# Reading a minibinder interface on phosphopantetheine adenylyltransferase

The binder covered a surface of Synechococcus sp. phosphopantetheine adenylyltransferase built around a helix and its neighbouring loops. Hydrophobic side chains lay among polar and acidic ones along the helix, with several basic residues nearby. Two helices of the 63-residue minibinder rested against this surface. All structures and binding effects described here were inferred by computation, not observed in experiments.

Target sequence: MIALYPGSFDPITFGHLDIIERASRLFSKVIVAVLKNPNKTPLFTPEQRQAQILLSVAHLKNVEVDTFSGLTVAYARQRGARVIVRGLRVLSDFDVELQMAHTNKLLAPELETLFLATASEHSFVSSSLVKEVAKLGGPIDHLVPPPVAQDLRERFPLT

Starting binder sequence: QKFYNEKFSFEEVKELTRVFRKFMKRGDEDSAYEYLMQQAVLKGDDIQEVIRLVEDYARYLDQ

A model of the two together, with the target as the first chain:
């Protein structure tokens, strides 16, 4: 059974990596799918994000990384996925997550949404928090995998 | 300014906007816009028109 884990991953955090690792133990294949969203300007290009993720999951044999545009359910069908994985943090608003899962089900009845609760040590970490801390010159090595930490230091060099 | 069309009543636009703003507030812009795209597809409406309706109403609420 193939699972899809969609997101911006701008950048990937240890919270995301935890979800990928746990999903990799539940499914025969996990596709980490980087969304190309035309309605926003990312910190890293889709190619940079794909490379960061590939380096971070190199120890996992059943994980693929790809980019996509458009609806998640359409891409999931294209790849033969049956499950969409979403991470839930302590701050997640579950009612809107249920709305998204319900809409996905209406559009693609063959797909299921699996929610994985983010591990407690990562529950307050988001890509947005990482970007804010990095811009201010704060410590990031405990928040993101090493390839991301290096890319953030190059993007926001200390002077 | 009109916050509805032939496919979405004003009550429906209010609900779309509620969900959109919740995703935006937590920094999940991808889910915010995907939700609108999905709802437009379900109703057979133009995706950009639905986005415009919601953004216009959200902007009105922020006044």
């Amino acid at each position: 059974m193939i699972a899809l884990y969609p997101g911006s991953f701008d950048p990937i955090t240890f919270g995301h990596l935890d979800i990928i690792e746990r999903a990799s133990r539940l499914f025969s294949k996990v596709i980490v799918a980087v969304l190309k969203n035309p309605n926003k300007t990312p910190l890293f290009t889709p190619e940079q994000r794909q490379a960061q993720i590939l380096l971070s999951v190199a120890h996992l044999k059943n994980v693929e990384v790809d980019t996509f545009s458009g609806l998640t359910v359409a891409y999931a069908r294209q790849r033969g996925a049956r499950v969409i994985v979403r991470g839930l943090r302590v701050l997640s608003d579950f009612d809107v997550e249920l709305q998204m899962a319900h809409t996905n089900k209406l559009l693609a009845p063959e797909l299921e949404t699996l929610f994985l609760a983010t591990a407690s040590e990562h529950s307050f970490v988001s890509s947005s928090l990482v970007k804010e801390v990095a811009k201010l010159g704060g410590p990031i090595d405990h928040l993101v995998p090493p390839p991301v930490a290096q890319d953030l230091r190059e993007r926001f060099p200390l002077t | 300014q009109k916050f509805y069309n032939e496919k979405f009543s004003f009550e429906e636009v209010k609900e779309l906007t509620r969900v959109f703003r919740k995703f935006m507030k937590r920094g999940d812009e991808d889910s915010a816009y995907e939700y609108l795209m999905q709802q437009a597809v379900l109703k057979g409406d133009d995706i950009q028109e639905v986005i415009r309706l919601v953004e216009d109403y959200a902007r009105y609420l922020d006044q």

Each design was made from the running best, initially the starting binder, and compared with it.

## Design 1: F23V, G27T, Q38L

The prediction was that F23V, G27T and Q38L together might render the binder far less potent at binding the target. Originally, F23 lay against target V96 and M100, G27 grazed target S128, and Q38 touched target T103 and L107 while hydrogen-bonding to N104. The mutant could not be placed reliably, so no new contacts explained the loss.

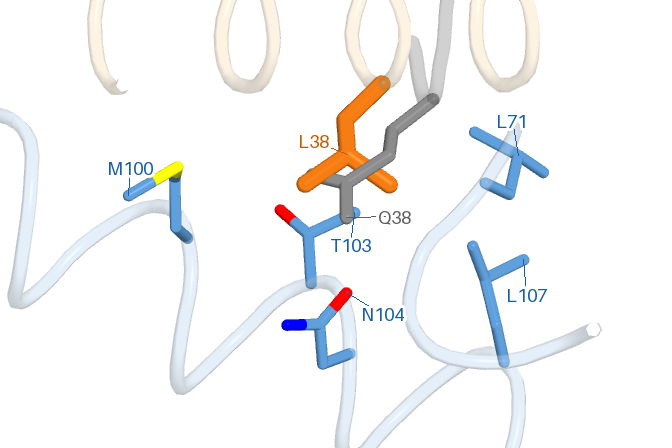
Q38L beside target T103, N104 and L107, with the old side chain gray, the new one orange and target residues blue. Dashes in these pictures mark polar contacts in a single prediction; only those that persist from model to model count as bonds in the text.

## Design 2: F23N

On this prediction, F23N would make binding weaker. The small, polar asparagine only brushed target V96 and no longer reached M100, while binder R18 and K22 lost their salt bridges to target D95. This hydrophobic patch probably needed a larger, nonpolar partner.

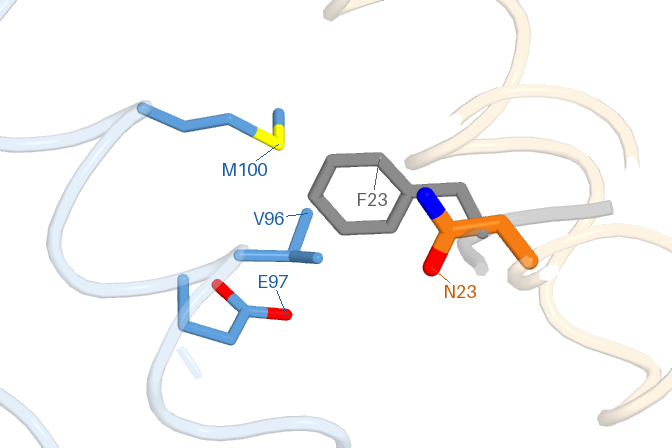
F23N beside target V96, E97 and M100.

## Design 3: E34L

Engineered into the running best, E34L was predicted to loosen binding. Glutamate had hydrogen-bonded to the backbone and side chain of target T72. Leucine kept contact with target L71 and reached M100, but its side chain cannot form hydrogen bonds. The exchange may have been a poor one in this particular setting.

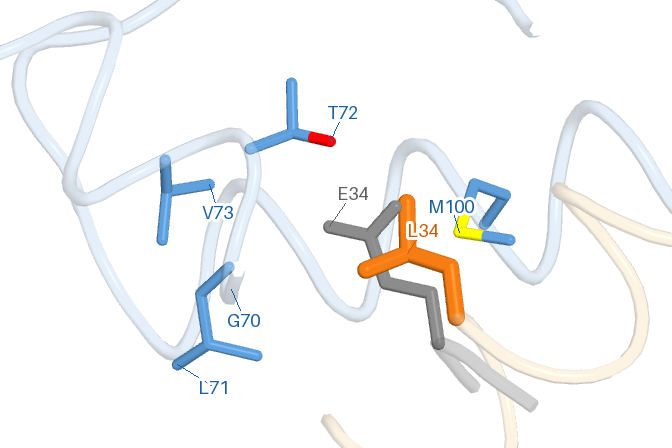
E34L beside target L71, T72 and M100.

## Design 4: M37Q

If the binder underwent M37Q, its complex was expected to form about as readily. Methionine had rested on target G70 and L71, which glutamine only skimmed, suggesting that this packing contributed little. M37 was retained.

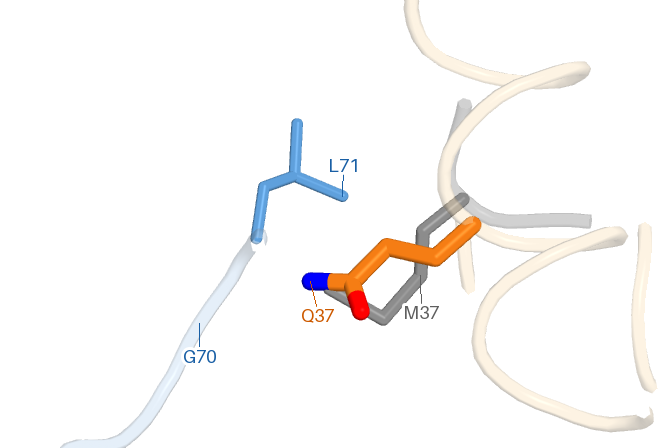
M37Q beside target G70 and L71.

## Design 5: K22V, E34V, Q38S

K22V, E34V and Q38S left predicted binding potency about equal to that of the running best. V22 still touched target V96 but lacked lysine's salt bridges to D93 and D95. V34 met target L35 instead of L71 and T72, and the short S38 made only glancing contacts. New interactions, including a salt bridge from binder R26 to target D93, may have compensated. The starting binder remained the running best.

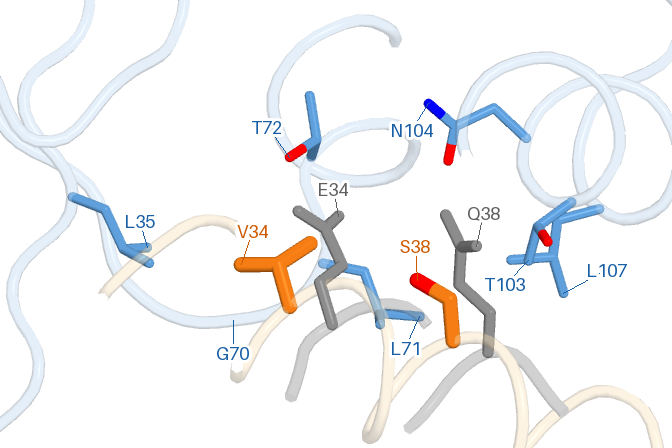
E34V and Q38S beside target L35, T72, T103 and N104.

## Design 6: L36V, Q38N

L36V with Q38N would, on this prediction, make binding stronger. Neither residue at binder position 36 contacted the target steadily. N38, one carbon shorter than glutamine, kept the contacts with target T103, N104 and L107. Binder E34 and Y35 gained packing against target M100, and Y35 also against Q99, while some contacts with target G70 and T72 disappeared. The binder may have settled closer to the target helix, though neither mutation could be credited alone. Both were carried forward.

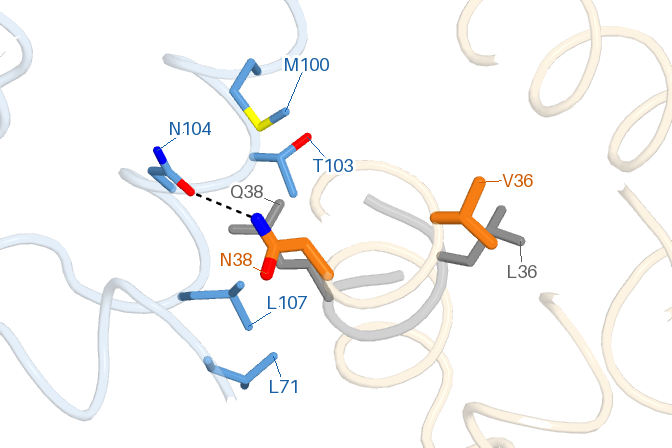
Q38N and L36V, shown with target M100, T103, N104 and L107.

## Design 7: S31W, N38R, Q39T

Introduced into the running best, S31W, N38R and Q39T greatly loosened modelled binding. Binder S31, N38 and Q39 had hydrogen-bonded to target R86, N104 and T103, respectively. No dependable bound structure emerged, so crowding by the much larger tryptophan and arginine remained only a possible cause.

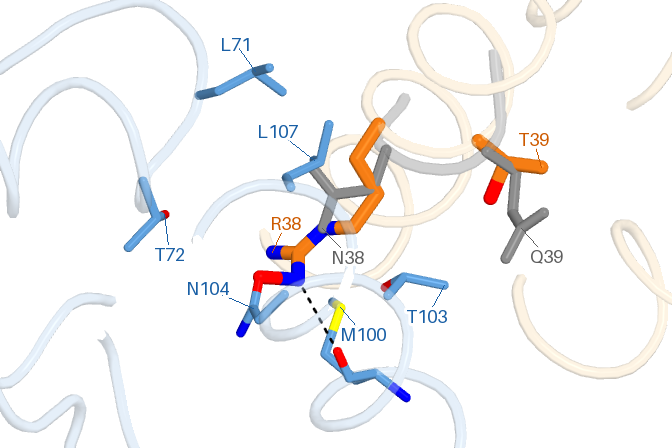
N38R and Q39T beside target T103, N104 and L107.

## Design 8: R26M

With R26M in the binder, the complex was predicted to form more readily. Arginine had made a salt bridge with target E97 but sat near the positive charges of target R86 and R89. Methionine kept the hydrogen bond from the binder backbone to R89 and lay against target S92 and D93, while binder F23 gained contact with E97. Relief of repulsion plausibly outweighed the lost salt bridge. R26M joined the running best.

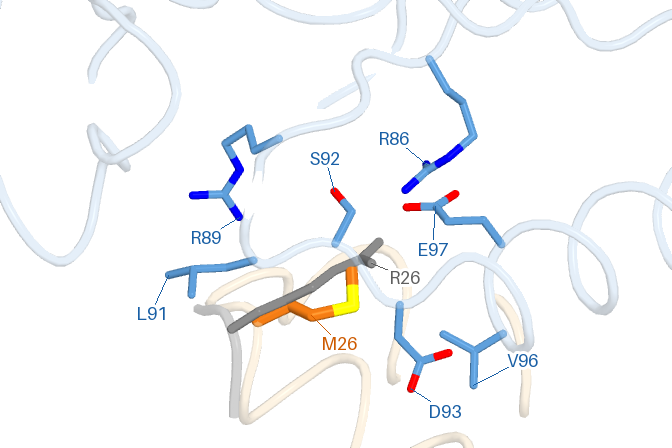
R26M beside target R86, R89, S92, D93 and E97.

## Design 9: F23M

The calculation suggested that F23M might render the binder less potent. Methionine preserved contact with target V96 and M100 but not E97. Hydrophobicity alone seemed insufficient: a flat, rigid ring may have covered this patch better than a flexible chain.

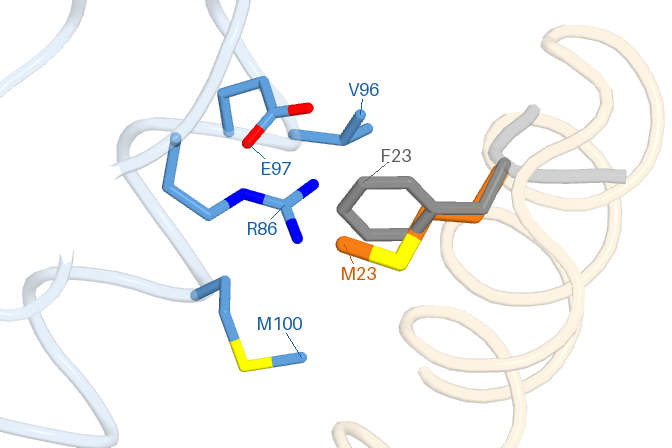
F23M beside target V96, E97 and M100.

## Design 10: F23Y, N38W

On this prediction, F23Y and N38W would make binding much weaker. Y23 hydrogen-bonded to the backbone of target V96 but lost contact with E97. W38 reached target L71 and V73 while giving up the bond to N104. Binder R18, Q39 and L42 also lost interactions, suggesting that the added bulk disturbed the fit of both helices.

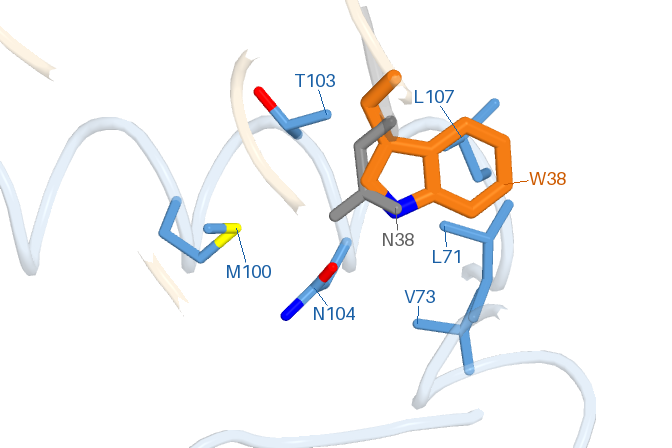
N38W beside target L71, V73, N104 and L107.

## Design 11: F20Y

Engineered into the running best, F20Y roughly preserved computed binding. Neither ring made a lasting contact with the target, so the extra hydroxyl presumably had little to influence. The mutation was not kept.

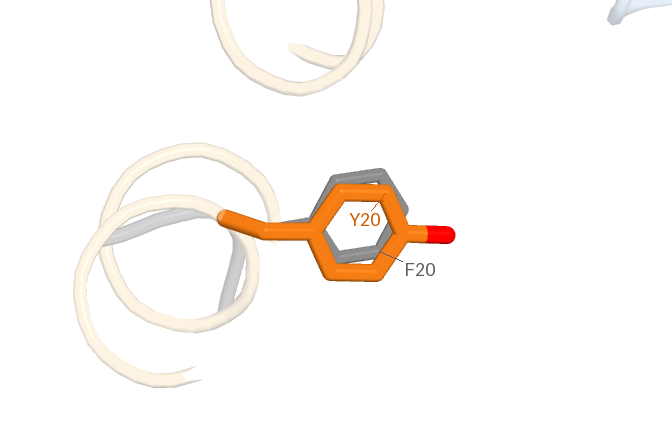
F20Y, with no target residue close enough to be drawn.

## Design 12: E29I

If the binder underwent E29I, its complex was expected to form far less readily. Glutamate, at the start of the second helix, had made a salt bridge with target K40. Isoleucine is uncharged, and its branched side chain is less suited to starting a helix. Without a trustworthy model of the complex, however, the size of the loss went unexplained.

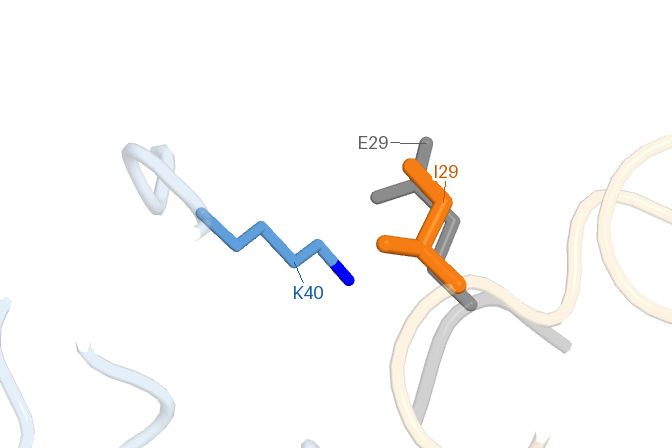
E29I beside target K40.

## Design 13: F23Y, E29W, N38Y

Relative to the running best, F23Y, E29W and N38Y were predicted to render the binder less potent. Y23 kept its packing and added a hydrogen bond to the backbone of target V96. W29 touched target K40 without a salt bridge. Y38 spread onto target L71, V73 and M100 and bonded to the V73 backbone instead of N104. The wider contact apparently did not repay the polar interactions it replaced.

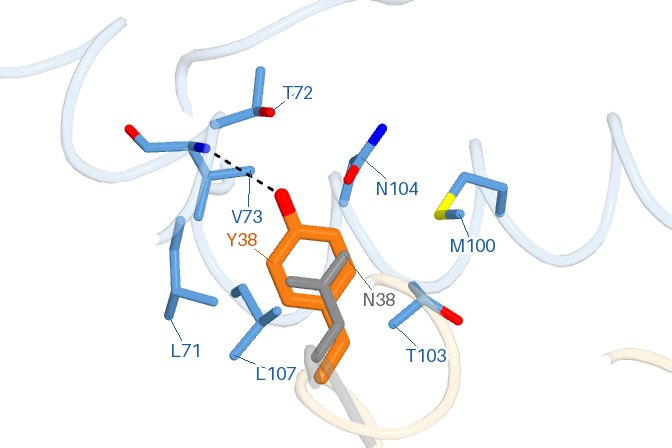
N38Y beside target L71, V73, M100 and N104.

## Design 14: D30E, E34Q, Q39T

As modelled, D30E, E34Q and Q39T would make binding stronger. E30 retained contacts with target S8, L35 and K40, although the bonds to N37 and the S8 backbone were lost. Q34 kept the bonds to target T72, touched L35, and added a bond to the G70 backbone, which fits an amide's ability to donate hydrogen bonds. T39 lost glutamine's bond to target T103, but binder Y35, N38 and L42 all gained interactions there. All three mutations were carried forward, their separate contributions unresolved.

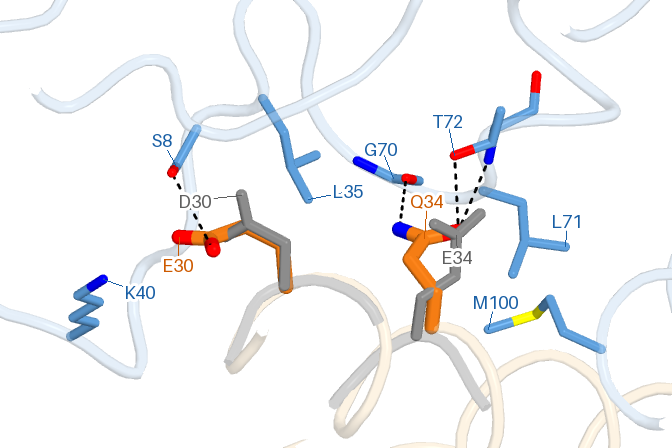
D30E and E34Q beside target S8, L35, K40, G70 and T72.

## Design 15: Q34M, M37K

Built into the running best, Q34M and M37K were predicted to leave binding about the same. M34 lost the hydrogen bonds to target G70 and T72 but nestled against L35, L71 and M100, while K37 only grazed target N39 and L71. Flexible nonpolar packing may have substituted for the bonds. Neither mutation was kept.

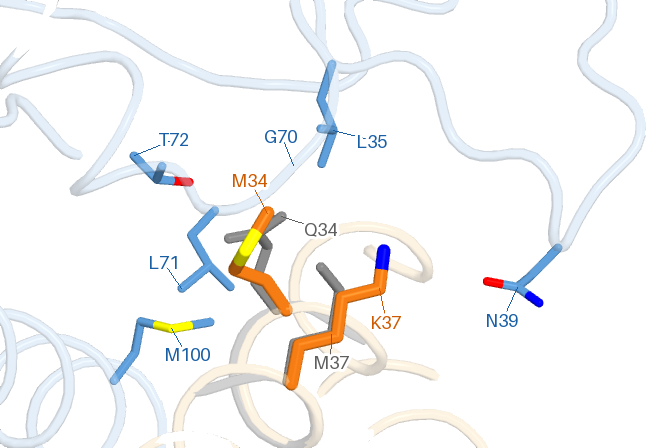
Q34M and M37K beside target L35, N39, L71 and M100.

## Design 16: Y35L

After Y35L, the complex was expected to form about as readily. Leucine gave up tyrosine's contacts with target Q99 and T103, including a hydrogen bond to Q99, but still touched M100. The lost contacts therefore seemed dispensable. The running best kept Y35.

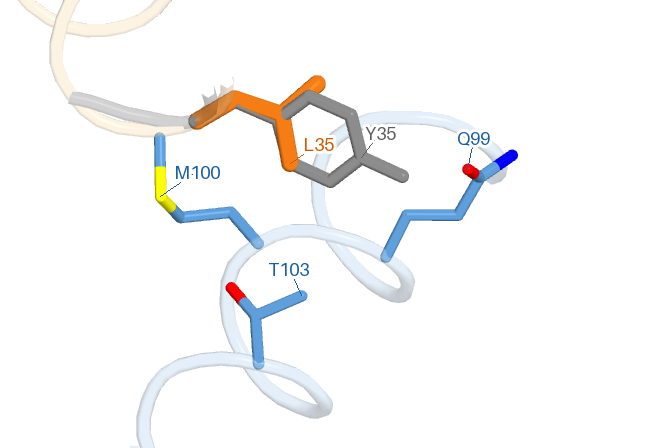
Y35L beside target Q99, M100 and T103.

## Design 17: V19F, F23R, S31Y

The model suggested that V19F, F23R and S31Y might render the binder far less potent. F19 added contact with target Q99. R23 abandoned the hydrophobic patch for a salt bridge with target E97, close to the like charge of R86. Y31 replaced serine's hydrogen bond to target R86 with bulky packing, and binder R18 and E30 lost their salt bridges. Removing the ring at position 23 probably contributed, given the single mutations there.

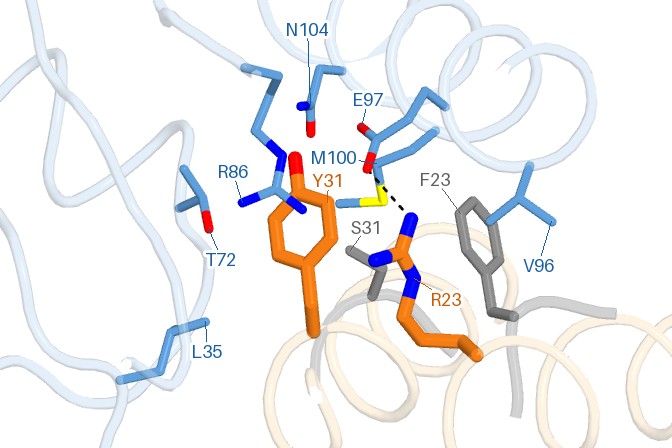
S31Y and F23R beside target R86, V96, E97 and M100.

## Design 18: V19L, E30Q, Y33Q

On this prediction, V19L, E30Q and Y33Q would make binding weaker. L19 only brushed target V96, where valine had sat snugly. The neutral Q30 still bonded to target S8 but lost the salt bridge to K40, and Q33 lacked tyrosine's contact with target N39. Any of these losses could have mattered.

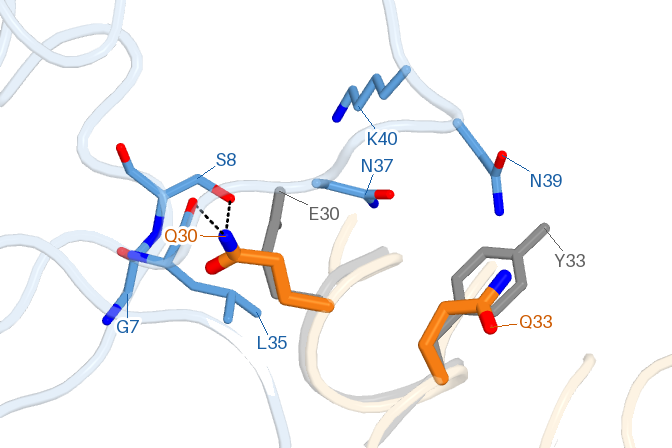
E30Q and Y33Q beside target S8, N39 and K40.

## What this target wants from a binder

Design 14 was the best overall, with far better predicted binding than the start. It carried R26M, D30E, E34Q, L36V, Q38N and Q39T.

Final binder sequence: QKFYNEKFSFEEVKELTRVFRKFMKMGDEESAYQYVMNTAVLKGDDIQEVIRLVEDYARYLDQ

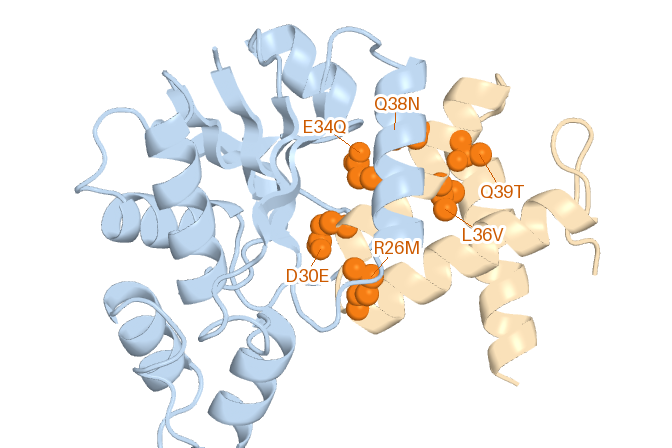
The final complex, with the target pale blue, the binder pale orange and side chains that differ from the start as orange spheres.

On the binder's first helix, the predictions favored phenylalanine at 23, covering target V96, E97 and M100, and an uncharged methionine at 26, near the target's arginines. Single mutations supported both preferences. At the start of the second helix, they favored glutamates at 29 and 30 near target K40, and the best design kept a small serine at 31 bonded to target R86.

Further along, the favored design had glutamine at 34 bonded to target G70 and T72, and a compact asparagine at 38 bonded to target T103 and N104, although both arrived alongside other mutations. Binder positions 20, 35 and 37 tolerated the substitutions tried.

The predictions argued against replacing F23, placing arginine at 26 or putting isoleucine at 29. Less certainly, because they were only tried in combinations, bulky side chains at 31 and 38 were also disfavored, even where they touched more of the target.